The target is a sulfurtransferase from Gammaproteobacteria.

Target sequence: MSKPPLYETPDKPVMADPSDPMSDLEEWSESRAHVLATEEGITLSDEHMALLHGLRELYRKNPHFHAREALECMEDRTAANGGKKHLYELFPKGPVRQACKIAGLPVPADAKNESFGSVM

Starting nanobody, numbered sequentially along the chain: EVQLLESGGGLVQPGGSLRLSCAASGFTFSTHDMSWVRQAPGKGPEWVSGISSTSYKKYYARSVKGRFTISRDNSKNTLYLQMNSLRAEDTAVYYCARINPLSKRSFTLGGVDYRGQGTLVTVSS

The two are predicted to dock like this:
Amino acid sequence: MSKPPLYETPDKPVMADPSDPMSDLEEWSESRAHVLATEEGITLSDEHMALLHGLRELYRKNPHFHAREALECMEDRTAANGGKKHLYELFPKGPVRQACKIAGLPVPADAKNESFGSVM
Amino acid sequence: EVQLLESGGGLVQPGGSLRLSCAASGFTFSTHDMSWVRQAPGKGPEWVSGISSTSYKKYYARSVKGRFTISRDNSKNTLYLQMNSLRAEDTAVYYCARINPLSKRSFTLGGVDYRGQGTLVTVSS
Repeated sequence: MSKPPLYETPDKPVMADPSDPMSDLEEWSESRAHVLATEEGITLSDEHMALLHGLRELYRKNPHFHAREALECMEDRTAANGGKKHLYELFPKGPVRQACKIAGLPVPADAKNESFGSVM
Repeated sequence: EVQLLESGGGLVQPGGSLRLSCAASGFTFSTHDMSWVRQAPGKGPEWVSGISSTSYKKYYARSVKGRFTISRDNSKNTLYLQMNSLRAEDTAVYYCARINPLSKRSFTLGGVDYRGQGTLVTVSS
């Protein structure tokens, strides 16, 4: 089958583009995010969901983002609500790790090093 | 059991408007992506529009973009489709459809796991 889809699909290109970083990801949706969040012990609020969408846009622009870039992105979006402290309330086991997992994104390598006393 | 009940269809002249509603029950509506699918007489089903669980993302087929608006009210377990500038080719049975959260093809015909009985929209002079 060589025809593109007849309609827009979320987070997938209408036509195949091997340079598009989103094409390397499994399909994701808000319904999928709710399933993934349950695996993390999190019930998603509208605020959680907005952060997940923000991370997916960051990945689209820079698929090799580091944990600090992801954290800064999320802190900017929560600045009015307490910033970094609020992020740990939303994602208690590490904002970058949990949010990337629930957003269907690769977890940055520097967010996986919980044993060094840094939880991201 | 999952139930989806569409209403609001009818006869309308070209250029007219209709608003479709879908009452959902039997599942947690607020955590499911939803869609509208239509089937014109003698034709196969066509995906029309989709909306994410929080309404953060809304999607439209090229044939309806700019004319139709999908929305939802999670407190009332209701999905809506506002159809403006209707054309004869919009004549179809319209189905409210739930997206399977485990599907790899979420906002497509293949991503639908349940649909209602439909409501008929006829656009005719």

All structures and binding changes described here are computed, and none has been confirmed by measurement.

The first trial makes the swaps S53H/F107I in the starting nanobody, which serves as the template. In CDR2, Ser53 hydrogen-bonds to the target's Glu30 and His34, while Phe107 in CDR3 only grazes target Thr9. The way I read the prediction, S53H/F107I is a large loss for binding, and the template stays. The variant cannot be placed reliably on the target. Histidine may be too bulky for the serine's space, though either swap could be responsible.

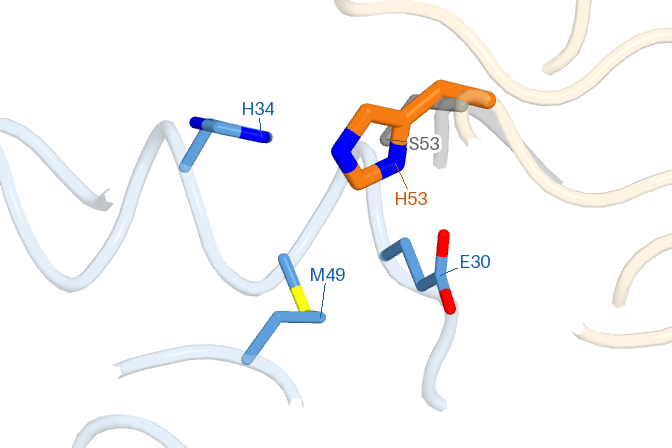
S53H beside target Glu30, His34 and Met49, with the old side chain in gray, the new one in orange and the target's residues in blue. These views use one predicted model apiece and draw its polar contacts as dashes; the discussion ignores those that don't recur across predictions.

Trial 2 is D33T/R105K. Asp33 in CDR1 hydrogen-bonds to target Ser29 and Ser31, despite lying near the like charge of target Glu30. Arg105 in CDR3 brushes target Glu27. Introduce D33T/R105K and what you get is a steep decline in predicted binding, so neither swap is kept. No dependable pose emerges. A plausible reading is that the aspartate's hydrogen bonds are worth more than its repulsion costs, but this pair does not isolate that effect.

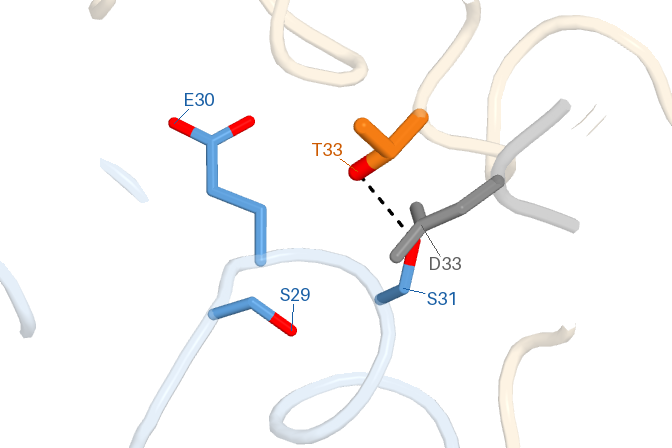
D33T with target Ser29, Glu30 and Ser31.

Trial 3, S52N/S53D, changes neighboring CDR2 serines that both hydrogen-bond to target Glu30. If S52N/S53D is tested, it should come out far behind the template, and it is set aside. Its contacts cannot be assigned with confidence. Small hydroxyl groups suit a glutamate partner, so a larger amide and a new negative charge could bring both crowding and repulsion.

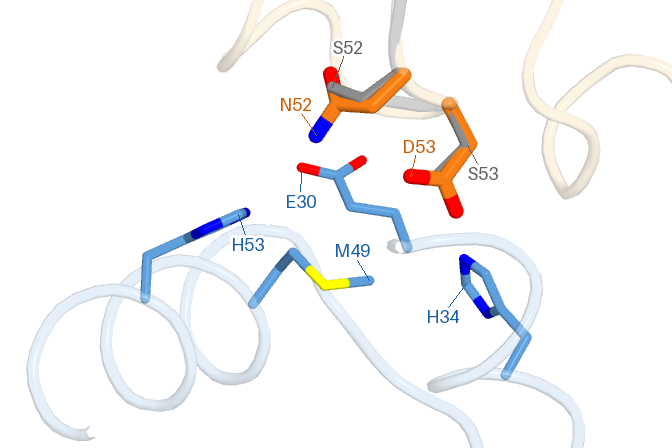
S52N/S53D laid onto the earlier design's pose, with target Glu30, His34, Met49 and His53.

Trial 4 is S52N/P101D. The binder's Ser52 bonds to target Glu30, and Pro101 in CDR3 rests against target Ser31. Predicted binding strength for this variant seems far lower than for the template, which is retained. The bound arrangement is again uncertain. Asparagine may disturb the bond to the glutamate, while aspartate in place of proline may loosen the loop and add an unwelcome charge.

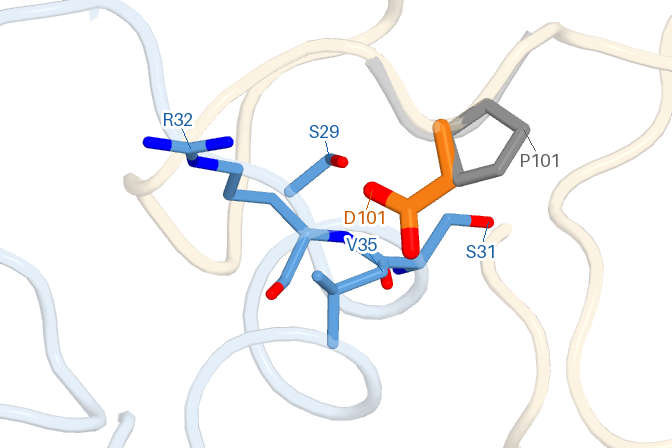
P101D laid onto the earlier design's pose, with target Ser29, Ser31, Arg32 and Val35.

Trial 5, Y59F, removes the hydroxyl from a CDR2 tyrosine that lies against target Pro10. The Y59F variant is predicted to be about as good a binder as the template, and it is not adopted. The pose shifts, and the ring now meets target Tyr7. The hydroxyl appears to contribute little.

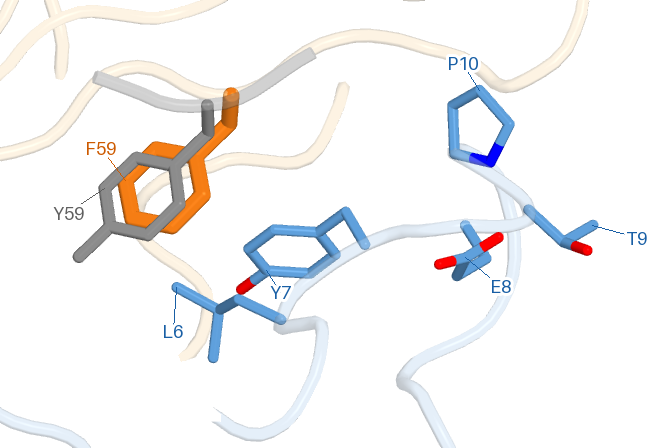
Y59F alongside the target stretch from Leu6 to Pro10.

Trial 6 is T54L. Thr54 in CDR2 hydrogen-bonds to target Glu30 through both backbone and side chain, and it also touches target Met49. With T54L in place, the target is expected to be engaged less well than by the template, so threonine stays. The variant has no trustworthy pose. Leucine might suit a methionine neighbor, but it is larger and cannot offer the glutamate a hydroxyl, which probably matters more.

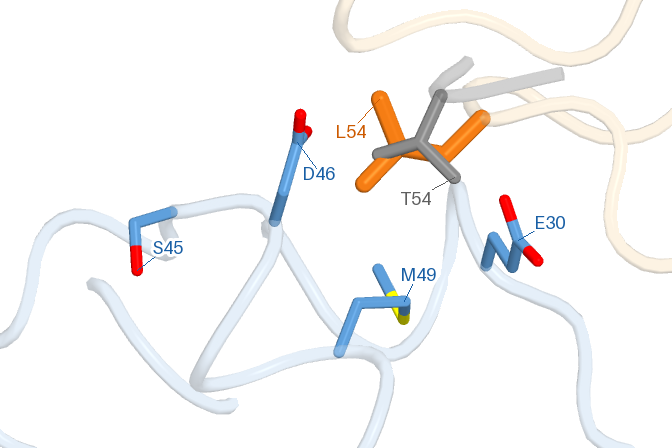
T54L with target Glu30, Ser45, Asp46 and Met49.

Trial 7 is Y56F/Y59R, both in CDR2, where Tyr56 leans on target His53 and Tyr59 on target Pro10. As I see it, the pair is a non-event for predicted binding, and the template is unchanged. Phe56 keeps the histidine contact, while Arg59 finds no lasting partner. In the shifted pose, binder Asp33 loses its bond to target Ser29, and binder Lys57 leaves target His53. Neither the hydroxyl at 56 nor the ring at 59 seems essential.

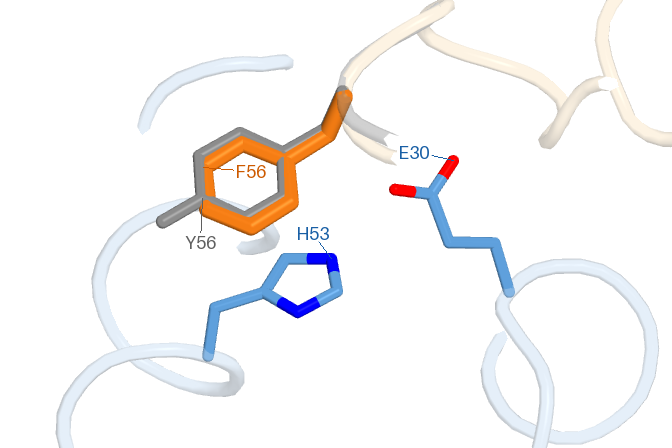
Y56F with target Glu30 and His53, the old binder laid onto the new pose.

Trial 8, S53T, adds a methyl group to the binder serine that bonds to target Glu30 and His34. Introduce S53T and what you get is a large improvement in computed binding, making this the new template. Thr53 keeps the backbone and side-chain bonds to Glu30 and now also presses against that residue, though the bond to His34 is gone. As the pose adjusts, binder Thr31 gains a backbone hydrogen bond to target Ser31, binder Lys104 forms a salt bridge with target Glu26, and binder Lys57 parts from target His53. The methyl probably fills a small gap and seats the loop more snugly.

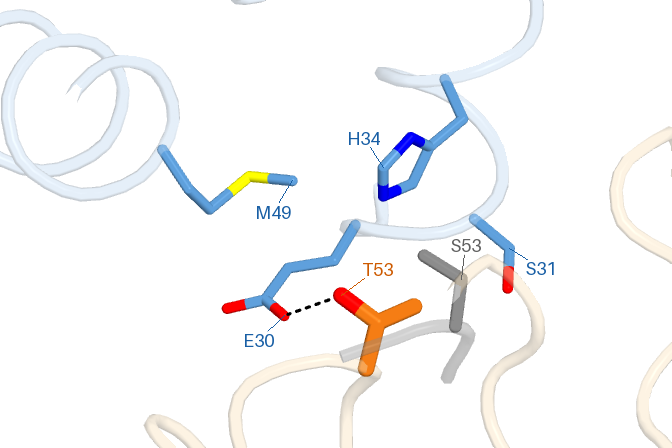
S53T with target Glu30, Ser31, His34 and Met49.

Trial 9 is T53S/V112I. The binder's Thr53 bonds to and sits against target Glu30, while Val112 in CDR3 has only a glancing contact with target Tyr7. If this pair is tested, it should come out behind the template, and it is dropped. Ser53 regains the bond to target His34 but loses the close fit against Glu30, and Ile112 makes no stable contact. The pose moves, removing the backbone bond from binder Thr31 to target Ser31 and the contact of framework Pro45 with target Tyr7. This fits a useful role for the methyl at 53, although V112I may also affect the result.

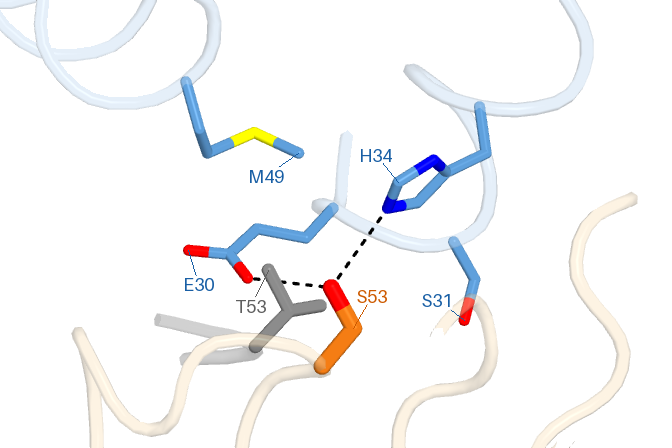
T53S with target Glu30, Ser31, His34 and Met49.

Trial 10 is K57S/G110S. In the template, Lys57 in CDR2 has no consistent partner, and Gly110 in CDR3 just reaches target Pro10. Modelled binding strength for this variant seems higher than for the template, so both swaps are carried forward. Neither serine holds a contact with the target. The pose shifts, and the binder loses both the Pro45 contact with target Tyr7 and the Lys104 salt bridge to target Glu26. The contacts do not explain the gain, and neither swap can be credited alone.

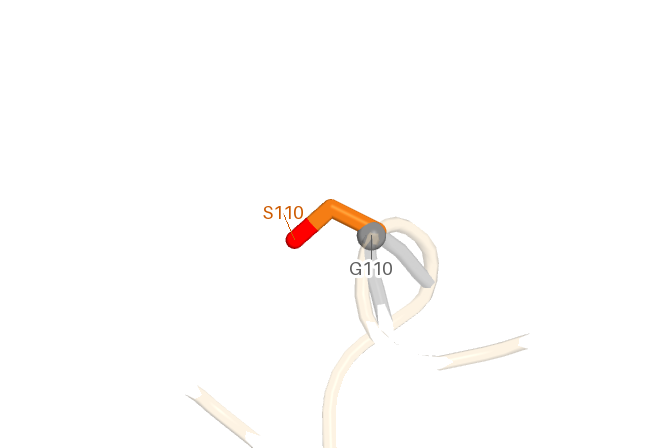
G110S, the old binder laid onto the new pose, with no target residue close enough to draw.

Trial 11 is D33H/S52K. The binder's Asp33 bonds to target Ser29 and Ser31, and its Ser52 bonds to the intervening Glu30. With D33H/S52K in place, the target is predicted to be engaged far less well than by the template, and the pair is discarded. No reliable complex is obtained. Lysine could complement the glutamate's charge, but both new side chains are larger and may not fit this close network of hydrogen bonds.

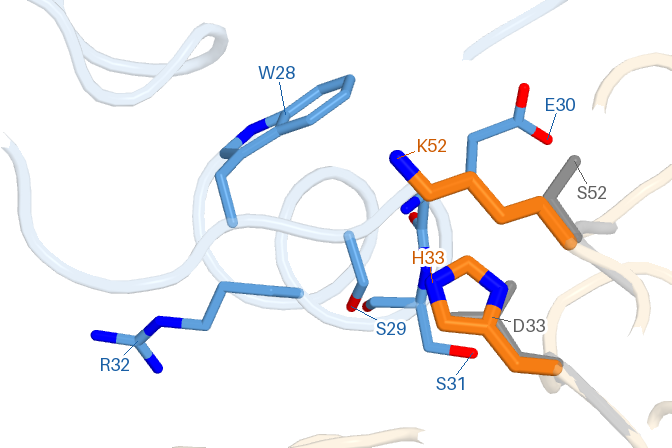
D33H/S52K laid onto the earlier design's pose, with the target stretch from Trp28 to Arg32.

Trial 12 makes D33T alone, replacing the binder carboxylate that bonds to target Ser29 and Ser31. The D33T variant is computed to be a far worse binder than the template, so aspartate stays. Its placement is uncertain, but here the loss belongs to a single swap, which could also account for trial 2. Threonine probably cannot reproduce the way a carboxylate accepts hydrogen bonds from the serines and the adjoining backbone. Removing the like charge near target Glu30 apparently does not compensate.

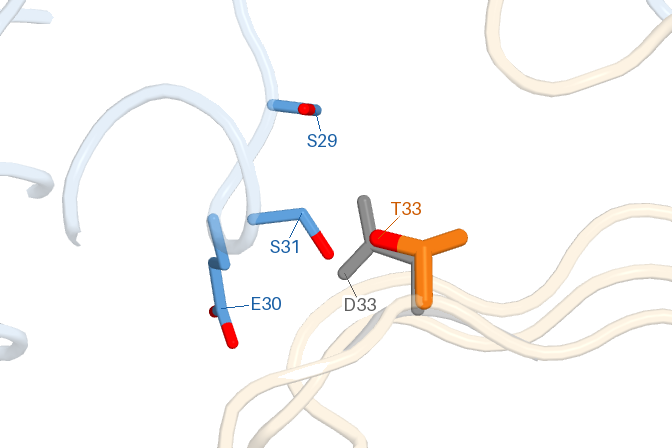
D33T laid onto the earlier design's pose, with target Ser29, Glu30 and Ser31.

Trial 13 is Y59F/F107W. In this template, binder Tyr59 skims target Glu8, and binder Phe107 lightly touches target Tyr7 and Glu27. My reading is that Y59F/F107W makes little difference to predicted binding, and the template stands. Phe59 grazes target Pro10, and Trp107 grazes target Tyr7. Both positions seem peripheral enough to accept a different aromatic ring.

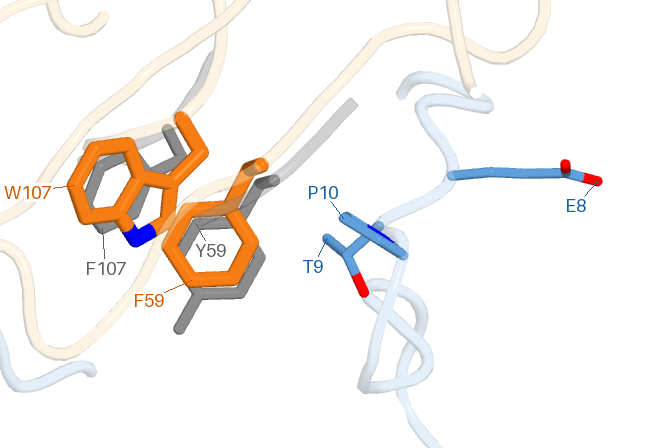
Y59F/F107W with target Glu8, Thr9 and Pro10.

Trial 14 is T53V/S106F. The binder's Thr53 bonds to target Glu30 through its backbone and hydroxyl, and Ser106 in CDR3 makes a backbone hydrogen bond to target Glu27. Introduce T53V/S106F and what you get is an improvement in predicted binding, so this becomes the template.

Both backbone bonds survive. Val53 gives up the hydroxyl bond but nestles against target Glu30, Ser31 and His34, while Phe106 lies across target Glu27, Trp28, Ser29 and Arg32. In the shifted pose, binder Pro101 and Ser103 gain backbone bonds to target Arg32, and binder Thr31 and Asp33 lose theirs to target Ser31. Valine has much the same shape as threonine, suggesting that fit matters more than the hydroxyl at 53, and the new ring probably covers surface that serine could not. How the gain divides between the swaps is unknown.

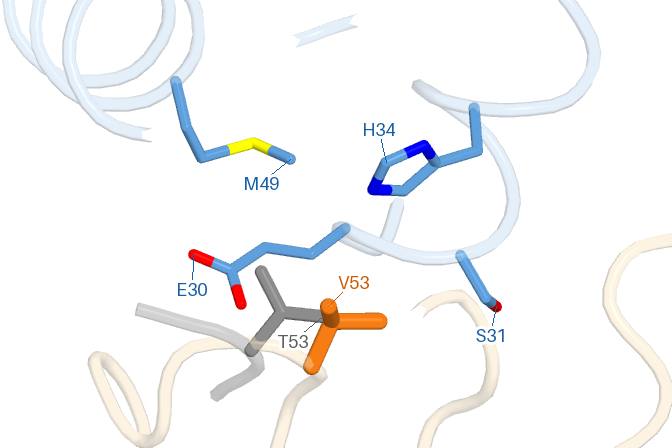
T53V with target Glu30, Ser31, His34 and Met49.

Trial 15 is Y59R/F107I. The binder's Tyr59 now has no persistent contact, and its Phe107 only brushes target Glu27 and Ser29. If Y59R/F107I is tested, it should come out far behind the template, and neither swap is kept. Neither new side chain settles on the target. The pose moves, bringing binder Leu109 against target Thr9, but binder Pro101 and Ser103 lose their bonds to target Arg32, and binder Phe106 no longer rests on target Glu27. Since Y59R is tolerated in trial 7, the ring at 107 may be supporting the shape of CDR3. That remains an inference, because the template differs and F107I is never tried alone.

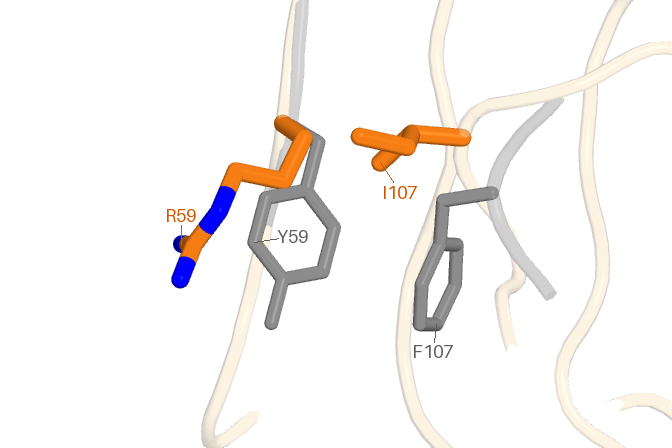
Y59R/F107I, the old binder laid onto the new pose, with no target residue close enough to draw.

The best design overall comes from trial 14 and differs from the start by S53V/K57S/S106F/G110S. It is predicted to bind far better than the start, and its interface is modelled with confidence.

Its sequence is: EVQLLESGGGLVQPGGSLRLSCAASGFTFSTHDMSWVRQAPGKGPEWVSGISVTSYSKYYARSVKGRFTISRDNSKNTLYLQMNSLRAEDTAVYYCARINPLSKRFFTLSGVDYRGQGTLVTVSS

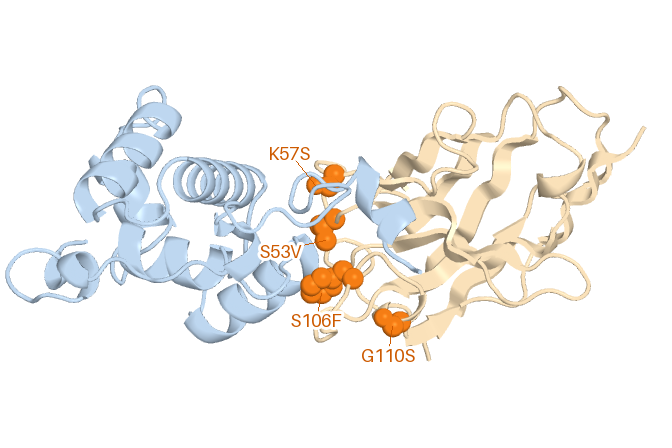
The whole final complex, with the target in pale blue, the binder in pale orange and the side chains that differ from the start as orange spheres.

The predictions favor a binder that surrounds target Ser29, Glu30 and Ser31 with short hydrogen-bonding side chains: Asp33 for the serines, and Ser52 and Thr54 for the glutamate. Binder position 53 does best with a small, beta-branched residue. Threonine there gives a large predicted gain on its own, and valine serves in the best design.

In CDR3, the favored arrangement has the backbone of Pro101, Leu102 and Ser103 bonding to target Arg32, with Phe106 covering target Glu27 through Ser29. An aromatic ring at binder position 107 looks worth keeping despite its slight direct contact. Around this center, binder Thr31 meets target His34, binder Pro101 and Leu102 meet target Val35, binder Tyr56 meets target His53, and framework Trp47 meets target Pro5. Binder position 59 appears fairly tolerant, and the serines at 57 and 110 are favored as a pair for no evident structural reason.

The predictions argue most directly against threonine at binder position 33 and leucine at 54. On the weaker evidence of paired swaps, they also discourage histidine at 33, larger residues at 52, histidine or aspartate at 53, aspartate at 101 and isoleucine at 107.